Scientist: The target is a DUF4911 domain-containing protein from Humidesulfovibrio.

Its sequence is: MRSVRMYVRLPRAQVALFRFLLEACEGLALFTSLGSDADGREVLCLRCAPGAEAELRAFLSRARGECGAEMLGCGERCAAPARR

The starting antibody Fv, numbered sequentially along each chain, is: VH: EVQLQESGPSLVKPSQTLSLTCSVTGDSVTSHYWSWIRKFPGNKLEYMGYIFASGDTLYHPSLKSRISITRDTSKNQHYLQLSSVTTEDTATYYCANSSGDYWGEGTLVTVSA VL: DIVLTQSPATLSVTPGDSVSLSCRASQSVSSDLHWYQQKSHESPRLLIKYASQLISGIPSRFSGSGSGTDFTLSINSVETEDFGMYFCQQDRIFPFTFGGGTKLEIK

Colleague: None of these binders has been made or tested, so all structures and binding effects are predictions.

Scientist: The first step is light Arg92→Thr. The arginine rests against target Glu70 and forms a salt bridge with it, while lying near the like-charged target Arg64. Might this variant bind more poorly?

Colleague: Yes, poorer binding is expected, so the starting design stays. The variant has no reliable pose to inspect, but a short, neutral threonine probably cannot replace arginine's reach and charge.

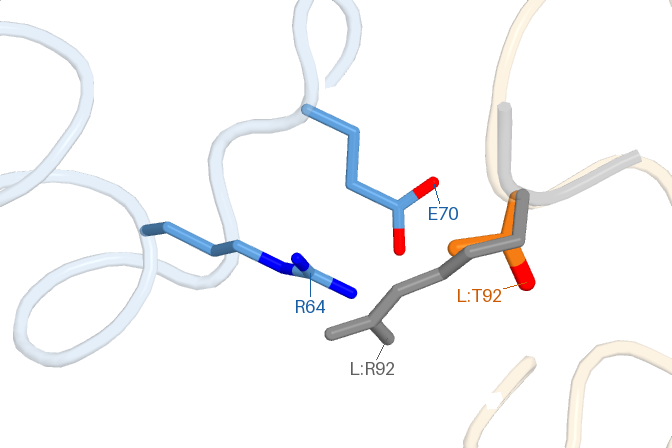
Light Arg92→Thr, with the old side chain in gray, the new one in orange, and target Arg64 and Glu70 in blue. Each close-up shows one of several predicted models, with close polar atoms joined by dashes; the text goes by what most predictions agree on, which may be fewer bonds.

Scientist: Heavy Phe52, in CDR-H2, lies against target Leu34 and Val43. I wonder how Phe52→Asp affects recognition.

Colleague: Predicted recognition suffers greatly, and phenylalanine stays. Where the variant would sit is uncertain, but putting a charge against these nonpolar strand residues is likely to be costly.

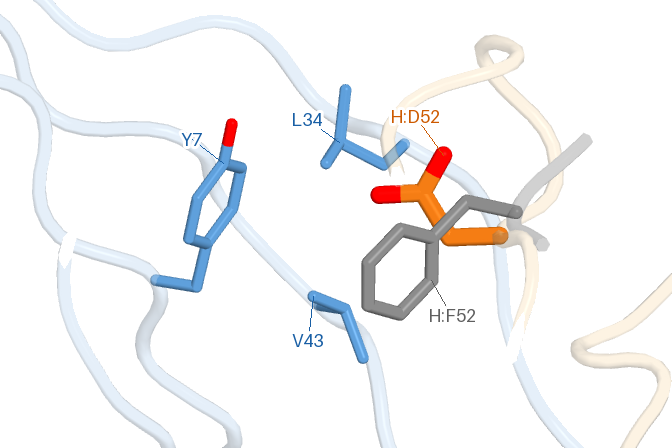
Heavy Phe52→Asp, with the variant laid onto the earlier pose, beside target Tyr7, Leu34 and Val43.

Scientist: Heavy Thr57 only grazes target Tyr7. Characterise the effect of Thr57→Glu on binding.

Colleague: Neutral: predicted binding is about the same, so the swap is dropped. Glutamate also just brushes Tyr7, suggesting this side chain contributes little. Elsewhere, heavy Phe52 gains contact with target Tyr7, while heavy Tyr33 loses contact with target Ser36.

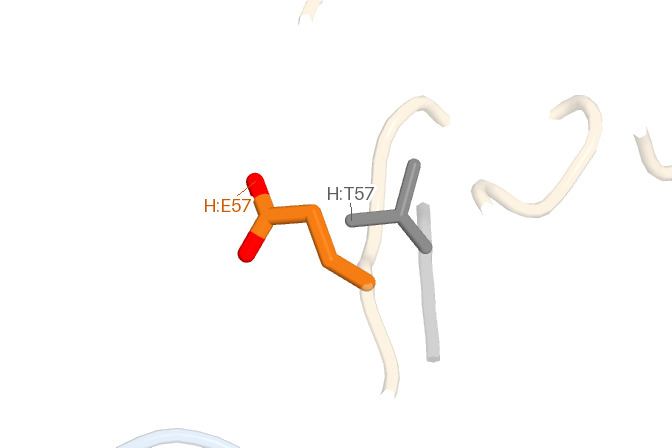
Heavy Thr57→Glu, with no target residue close enough to be drawn.

Scientist: Light Ile93, in CDR-L3, has no consistent contact with the target. Might Ile93→Arg be expected to weaken binding?

Colleague: No; it should bind better, and this becomes the best design so far. The contacts don't readily explain why, since the arginine lies near the similarly charged target Arg64. Heavy Phe52 gains contact with target Tyr7 and light Lys49 stops pressing against target Asp39, but those changes also accompany the neutral heavy Thr57 swap.

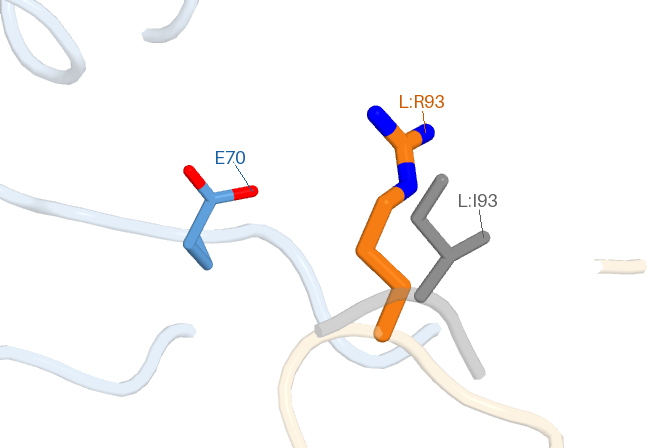
Light Ile93→Arg, shown with target Glu70.

Scientist: With that swap carried forward, light Arg92 still touches and pairs with target Glu70. Help me understand what Arg92→Glu does to recognition.

Colleague: Recognition is predicted to suffer, so Arg92 remains. No dependable pose emerges. Presumably reversing the charge turns attraction to target Glu70 into repulsion.

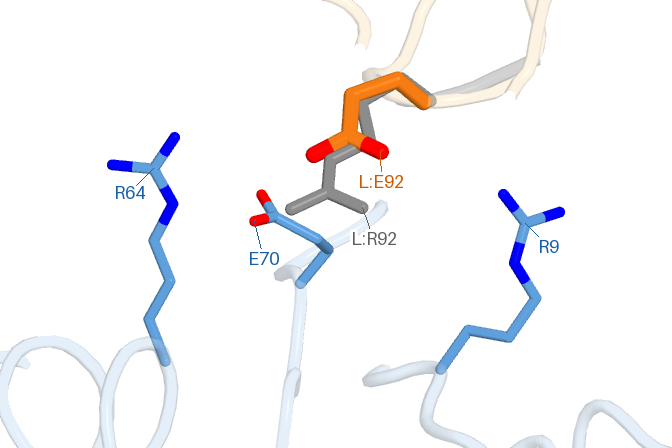
Light Arg92→Glu, with the variant laid onto the earlier pose, near target Arg9, Arg64 and Glu70.

Scientist: Heavy Phe52 now nestles against target Tyr7, Leu34 and Val43. How would you characterise Phe52→Ile?

Colleague: Strongly unfavourable: modelled binding is far worse, and the swap is discarded. The new contacts cannot be placed with confidence. Since isoleucine is nonpolar too, hydrophobicity alone seems insufficient, and this patch may need the broad, flat face of a ring.

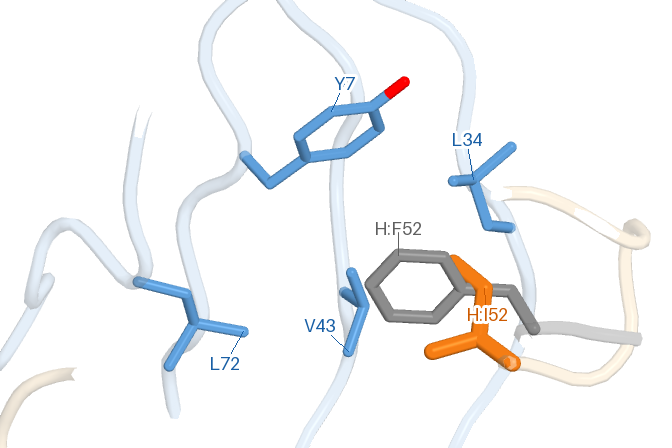
Heavy Phe52→Ile, shown with target Tyr7, Leu34, Val43 and Leu72.

Scientist: Light Asp91 forms salt bridges with target Arg9 and Arg41, and its backbone hydrogen-bonds to Arg9. Might the Asp91→Val variant bind less well?

Colleague: Yes, weaker binding is expected, so aspartate stays. The backbone bond survives and light Phe94 gains a backbone bond with target Leu72, but the salt bridges disappear. A branched, nonpolar side chain may be a poor neighbour for those arginines.

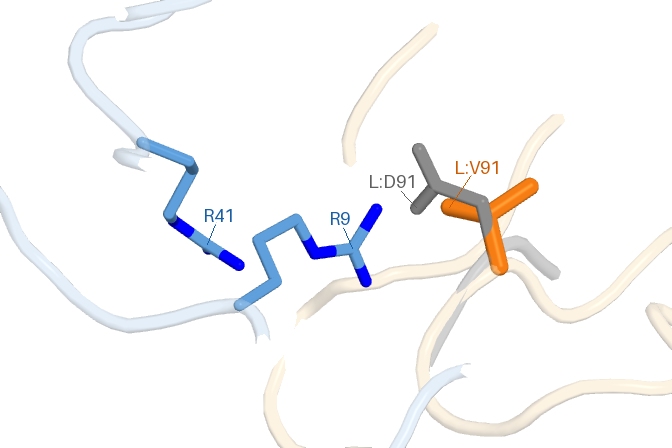
Light Asp91→Val, shown with target Arg9 and Arg41.

Scientist: Back at light Arg92, the partner of target Glu70, I wonder what Arg92→Pro means for recognition.

Colleague: Recognition suffers severely in the prediction, and arginine is kept. There is no trustworthy pose. Besides removing the charge, proline restricts the backbone and lacks an amide hydrogen, so it may distort CDR-L3. That would fit a larger loss than with threonine or glutamate.

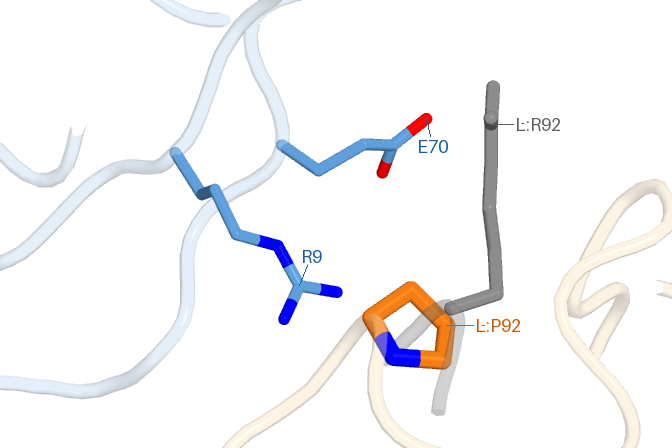
Light Arg92→Pro, shown with target Arg9 and Glu70.

Scientist: Heavy Tyr59 leans on Glu76 in a target loop. Characterise the effect of Tyr59→Phe.

Colleague: Neutral: computed binding hardly changes, and tyrosine stays. Without its hydroxyl, the ring makes no lasting target contact, which suggests that touching Glu76 from here adds little.

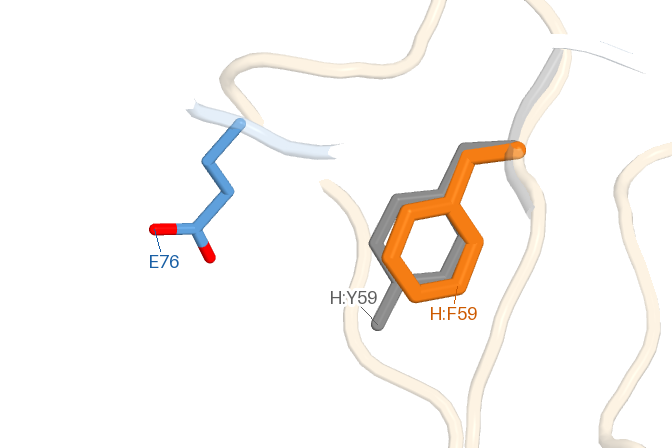
Heavy Tyr59→Phe, shown with target Glu76.

Scientist: Light Phe94, in CDR-L3, sits against target Leu72. Might Phe94→Leu give poorer binding?

Colleague: No; it is predicted to bind far better, and joins light Arg93 in the best design so far. The pose shifts, with leucine touching target Tyr7 and Leu72 and forming a backbone-to-backbone hydrogen bond with Leu72. Heavy His32 gains contact with target Asp37 and Ala38, and heavy Ala53 gains a backbone bond with target Leu34.

In exchange, heavy Phe52 loses its contact with target Tyr7, heavy Asp56 its hydrogen bond to that tyrosine, and heavy Tyr33 its bond to the backbone of target Gly35. The smaller leucine may let the loop settle against the target strand while still covering nonpolar surface.

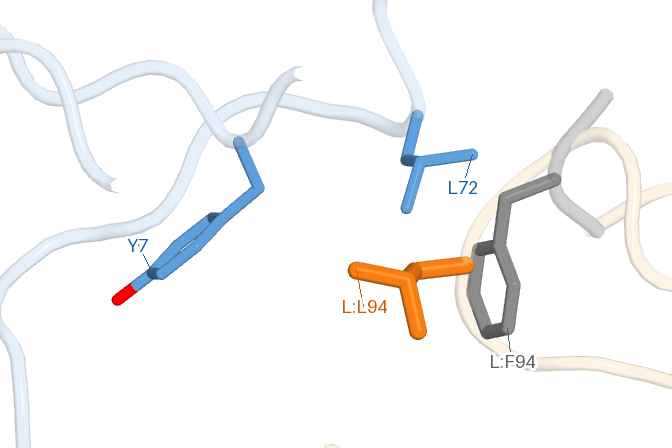
Light Phe94→Leu, shown with target Tyr7 and Leu72.

Scientist: In this design heavy Tyr33, in CDR-H1, contacts target Asp37. Can you help me understand how Tyr33→Phe affects recognition?

Colleague: Predicted recognition looks essentially the same, so tyrosine remains. Phenylalanine lies along target Leu34, Gly35, Ser36, Asp37 and Val43. However, heavy His32 and Ser98 lose contact with target Asp37, and Ser98 loses its hydrogen bond to the backbone of target Ala38. The gains and losses plausibly cancel.

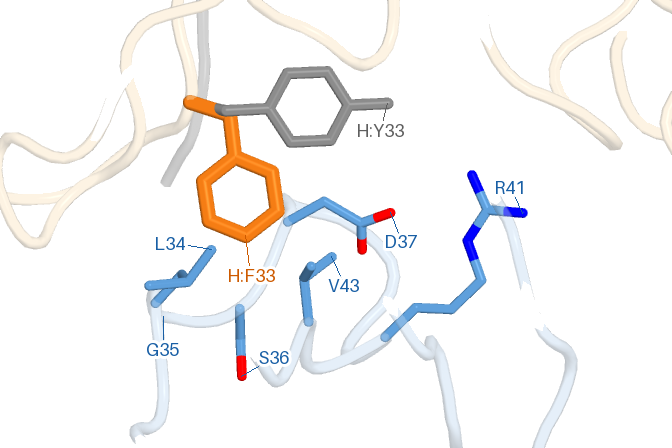
Heavy Tyr33→Phe, shown with target Leu34, Gly35, Ser36, Asp37, Arg41 and Val43.

Scientist: Light Asp32, in CDR-L1, makes salt bridges with target Arg9 and Arg41. Characterise what Asp32→Val does to binding.

Colleague: Neutral: binding is expected to be much the same, and the swap is left out. Valine only skims target Arg9 and Glu70, while target Arg41 loses its contacts with light Tyr50 and its salt bridge with light Asp91. The contacts don't explain why these losses cost so little.

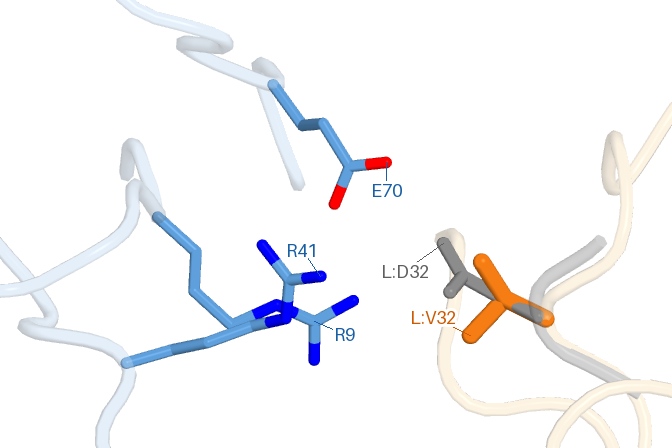
Light Asp32→Val, shown with target Arg9, Arg41 and Glu70.

Scientist: Light Leu94 fits against target Tyr7 and Leu72, with that backbone bond to Leu72. Would you expect Leu94→Thr to bind more poorly?

Colleague: Yes, much poorer binding is expected, so leucine stays. The pose moves, and threonine retains the backbone bond but loses the packing. The bond alone thus appears insufficient, and threonine is probably too short and polar to cover this patch.

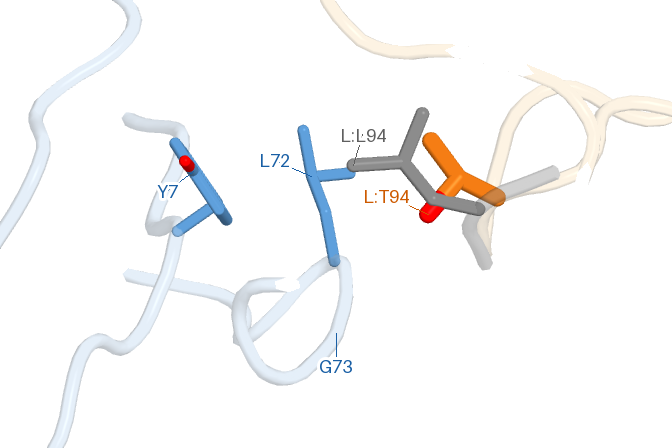
Light Leu94→Thr, shown with target Tyr7, Leu72 and Gly73.

Scientist: Light Asp91 still pairs with target Arg9 and Arg41. I wonder how recognition responds to Asp91→Ser.

Colleague: Modelled recognition is essentially unchanged, and aspartate is retained. Like valine, serine keeps the backbone bond to target Arg9 and gives up the salt bridges. Being small and polar may therefore matter more here than being charged, although the valine swap belongs to an earlier design, which limits the comparison.

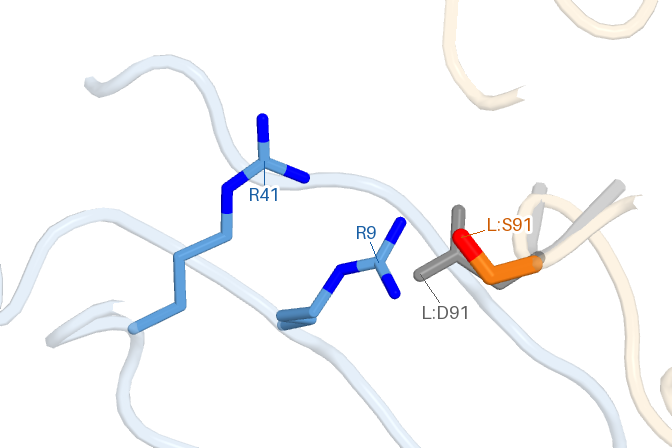
Light Asp91→Ser, shown with target Arg9 and Arg41.

Scientist: Heavy Phe52 currently covers target Leu34 and Val43. Characterise the effect of Phe52→Tyr.

Colleague: Neutral: predicted binding is similar, so phenylalanine stays. Tyrosine covers the same residues, though light Leu94 loses contact with target Tyr7. Set beside aspartate and isoleucine, this supports the idea that the aromatic ring is what counts.

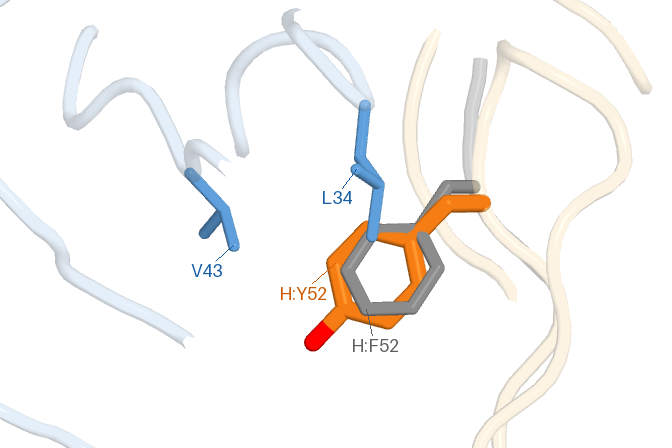
Heavy Phe52→Tyr, shown with target Leu34 and Val43.

Scientist: Heavy Ser54, in CDR-H2, touches target Leu34, and their backbones share a hydrogen bond. Might the Ser54→Trp variant bind more weakly?

Colleague: Yes, far weaker binding is predicted, and serine is kept. The binder shifts, and tryptophan finds no stable target contact. Its bulk probably prevents the close approach that backbone pairing requires.

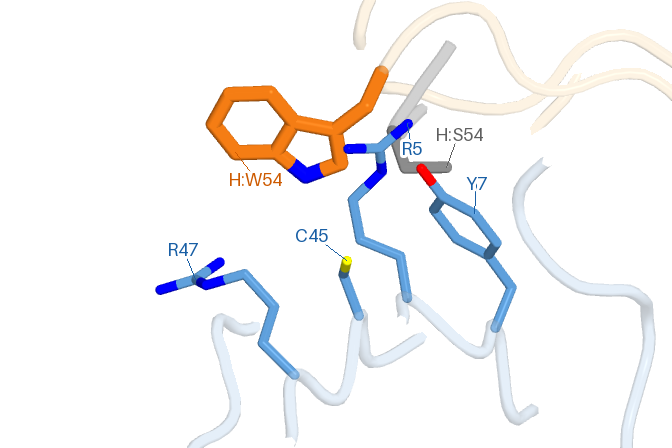
Heavy Ser54→Trp, with the old binder laid onto the new pose, near target Arg5, Tyr7, Cys45 and Arg47.

Scientist: Heavy Asp56, in the same loop, rests on target Leu34. Help me understand the effect of Asp56→Tyr on recognition.

Colleague: Recognition is predicted to improve, making this the best design so far. Tyrosine keeps the Leu34 contact and also lies against target Tyr7 and hydrogen-bonds to it. Heavy Ser54 gains a hydrogen bond to the backbone of target Leu34. A ring with a polar tip likely suits this largely nonpolar surface better than a short, charged side chain.

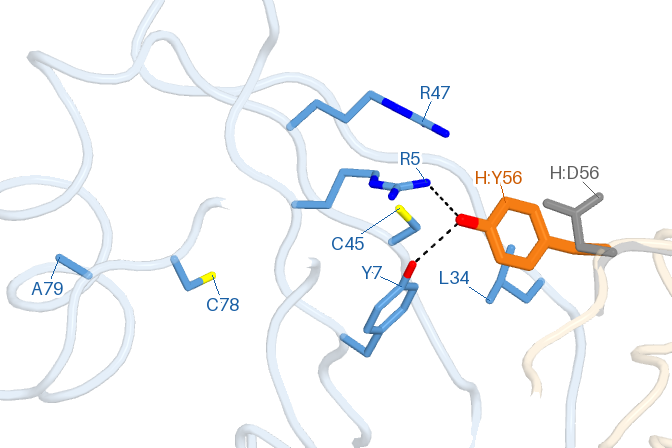
Heavy Asp56→Tyr, shown with target residues including Arg5, Tyr7 and Leu34.

Scientist: Which design is best overall?

Colleague: The one carrying light Ile93→Arg, light Phe94→Leu and heavy Asp56→Tyr. It is predicted to bind far better than the start, and its interface is modelled with confidence.

Its sequence is: VH: EVQLQESGPSLVKPSQTLSLTCSVTGDSVTSHYWSWIRKFPGNKLEYMGYIFASGYTLYHPSLKSRISITRDTSKNQHYLQLSSVTTEDTATYYCANSSGDYWGEGTLVTVSA VL: DIVLTQSPATLSVTPGDSVSLSCRASQSVSSDLHWYQQKSHESPRLLIKYASQLISGIPSRFSGSGSGTDFTLSINSVETEDFGMYFCQQDRRLPFTFGGGTKLEIK

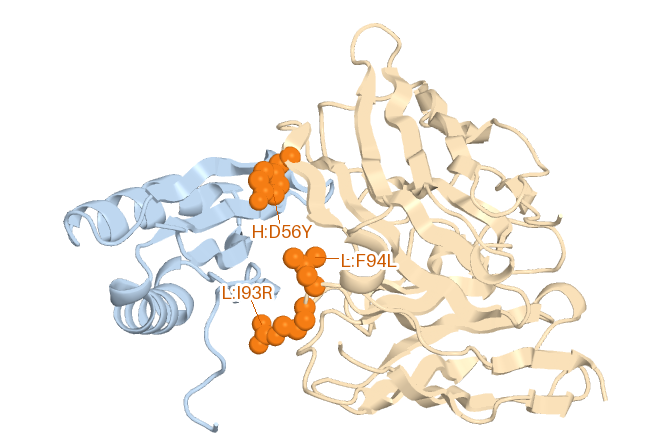
The whole final complex, with the target in pale blue, the binder in pale orange, and side chains that differ from the start as orange spheres.

Scientist: What does this target want from a binder?

Colleague: The predictions favour covering the target's strand residues Tyr7, Leu34, Val43 and Leu72 with well-fitted side chains: an aromatic ring at heavy 52, tyrosine at heavy 56 and leucine at light 94. Backbone hydrogen bonds accompany that packing, from heavy Ala53 and Ser54 to target Leu34 and from light Leu94 to target Leu72. A small residue at heavy 54 seems to allow this close fit.

They also favour arginine at light 92 and 93. In the final model each hydrogen-bonds to the backbone of target Met71, and Arg92 touches target Glu70 without a salt bridge, so their value may go beyond charge. Near target Arg9 and Arg41, a small polar residue suits light 91, while the salt bridges from either light 32 or light 91 appear dispensable.

The predicted choices to avoid are aspartate or isoleucine at heavy 52, tryptophan's bulk at heavy 54, valine at light 91, threonine, glutamate or especially proline at light 92, and either the larger phenylalanine or the shorter, polar threonine at light 94.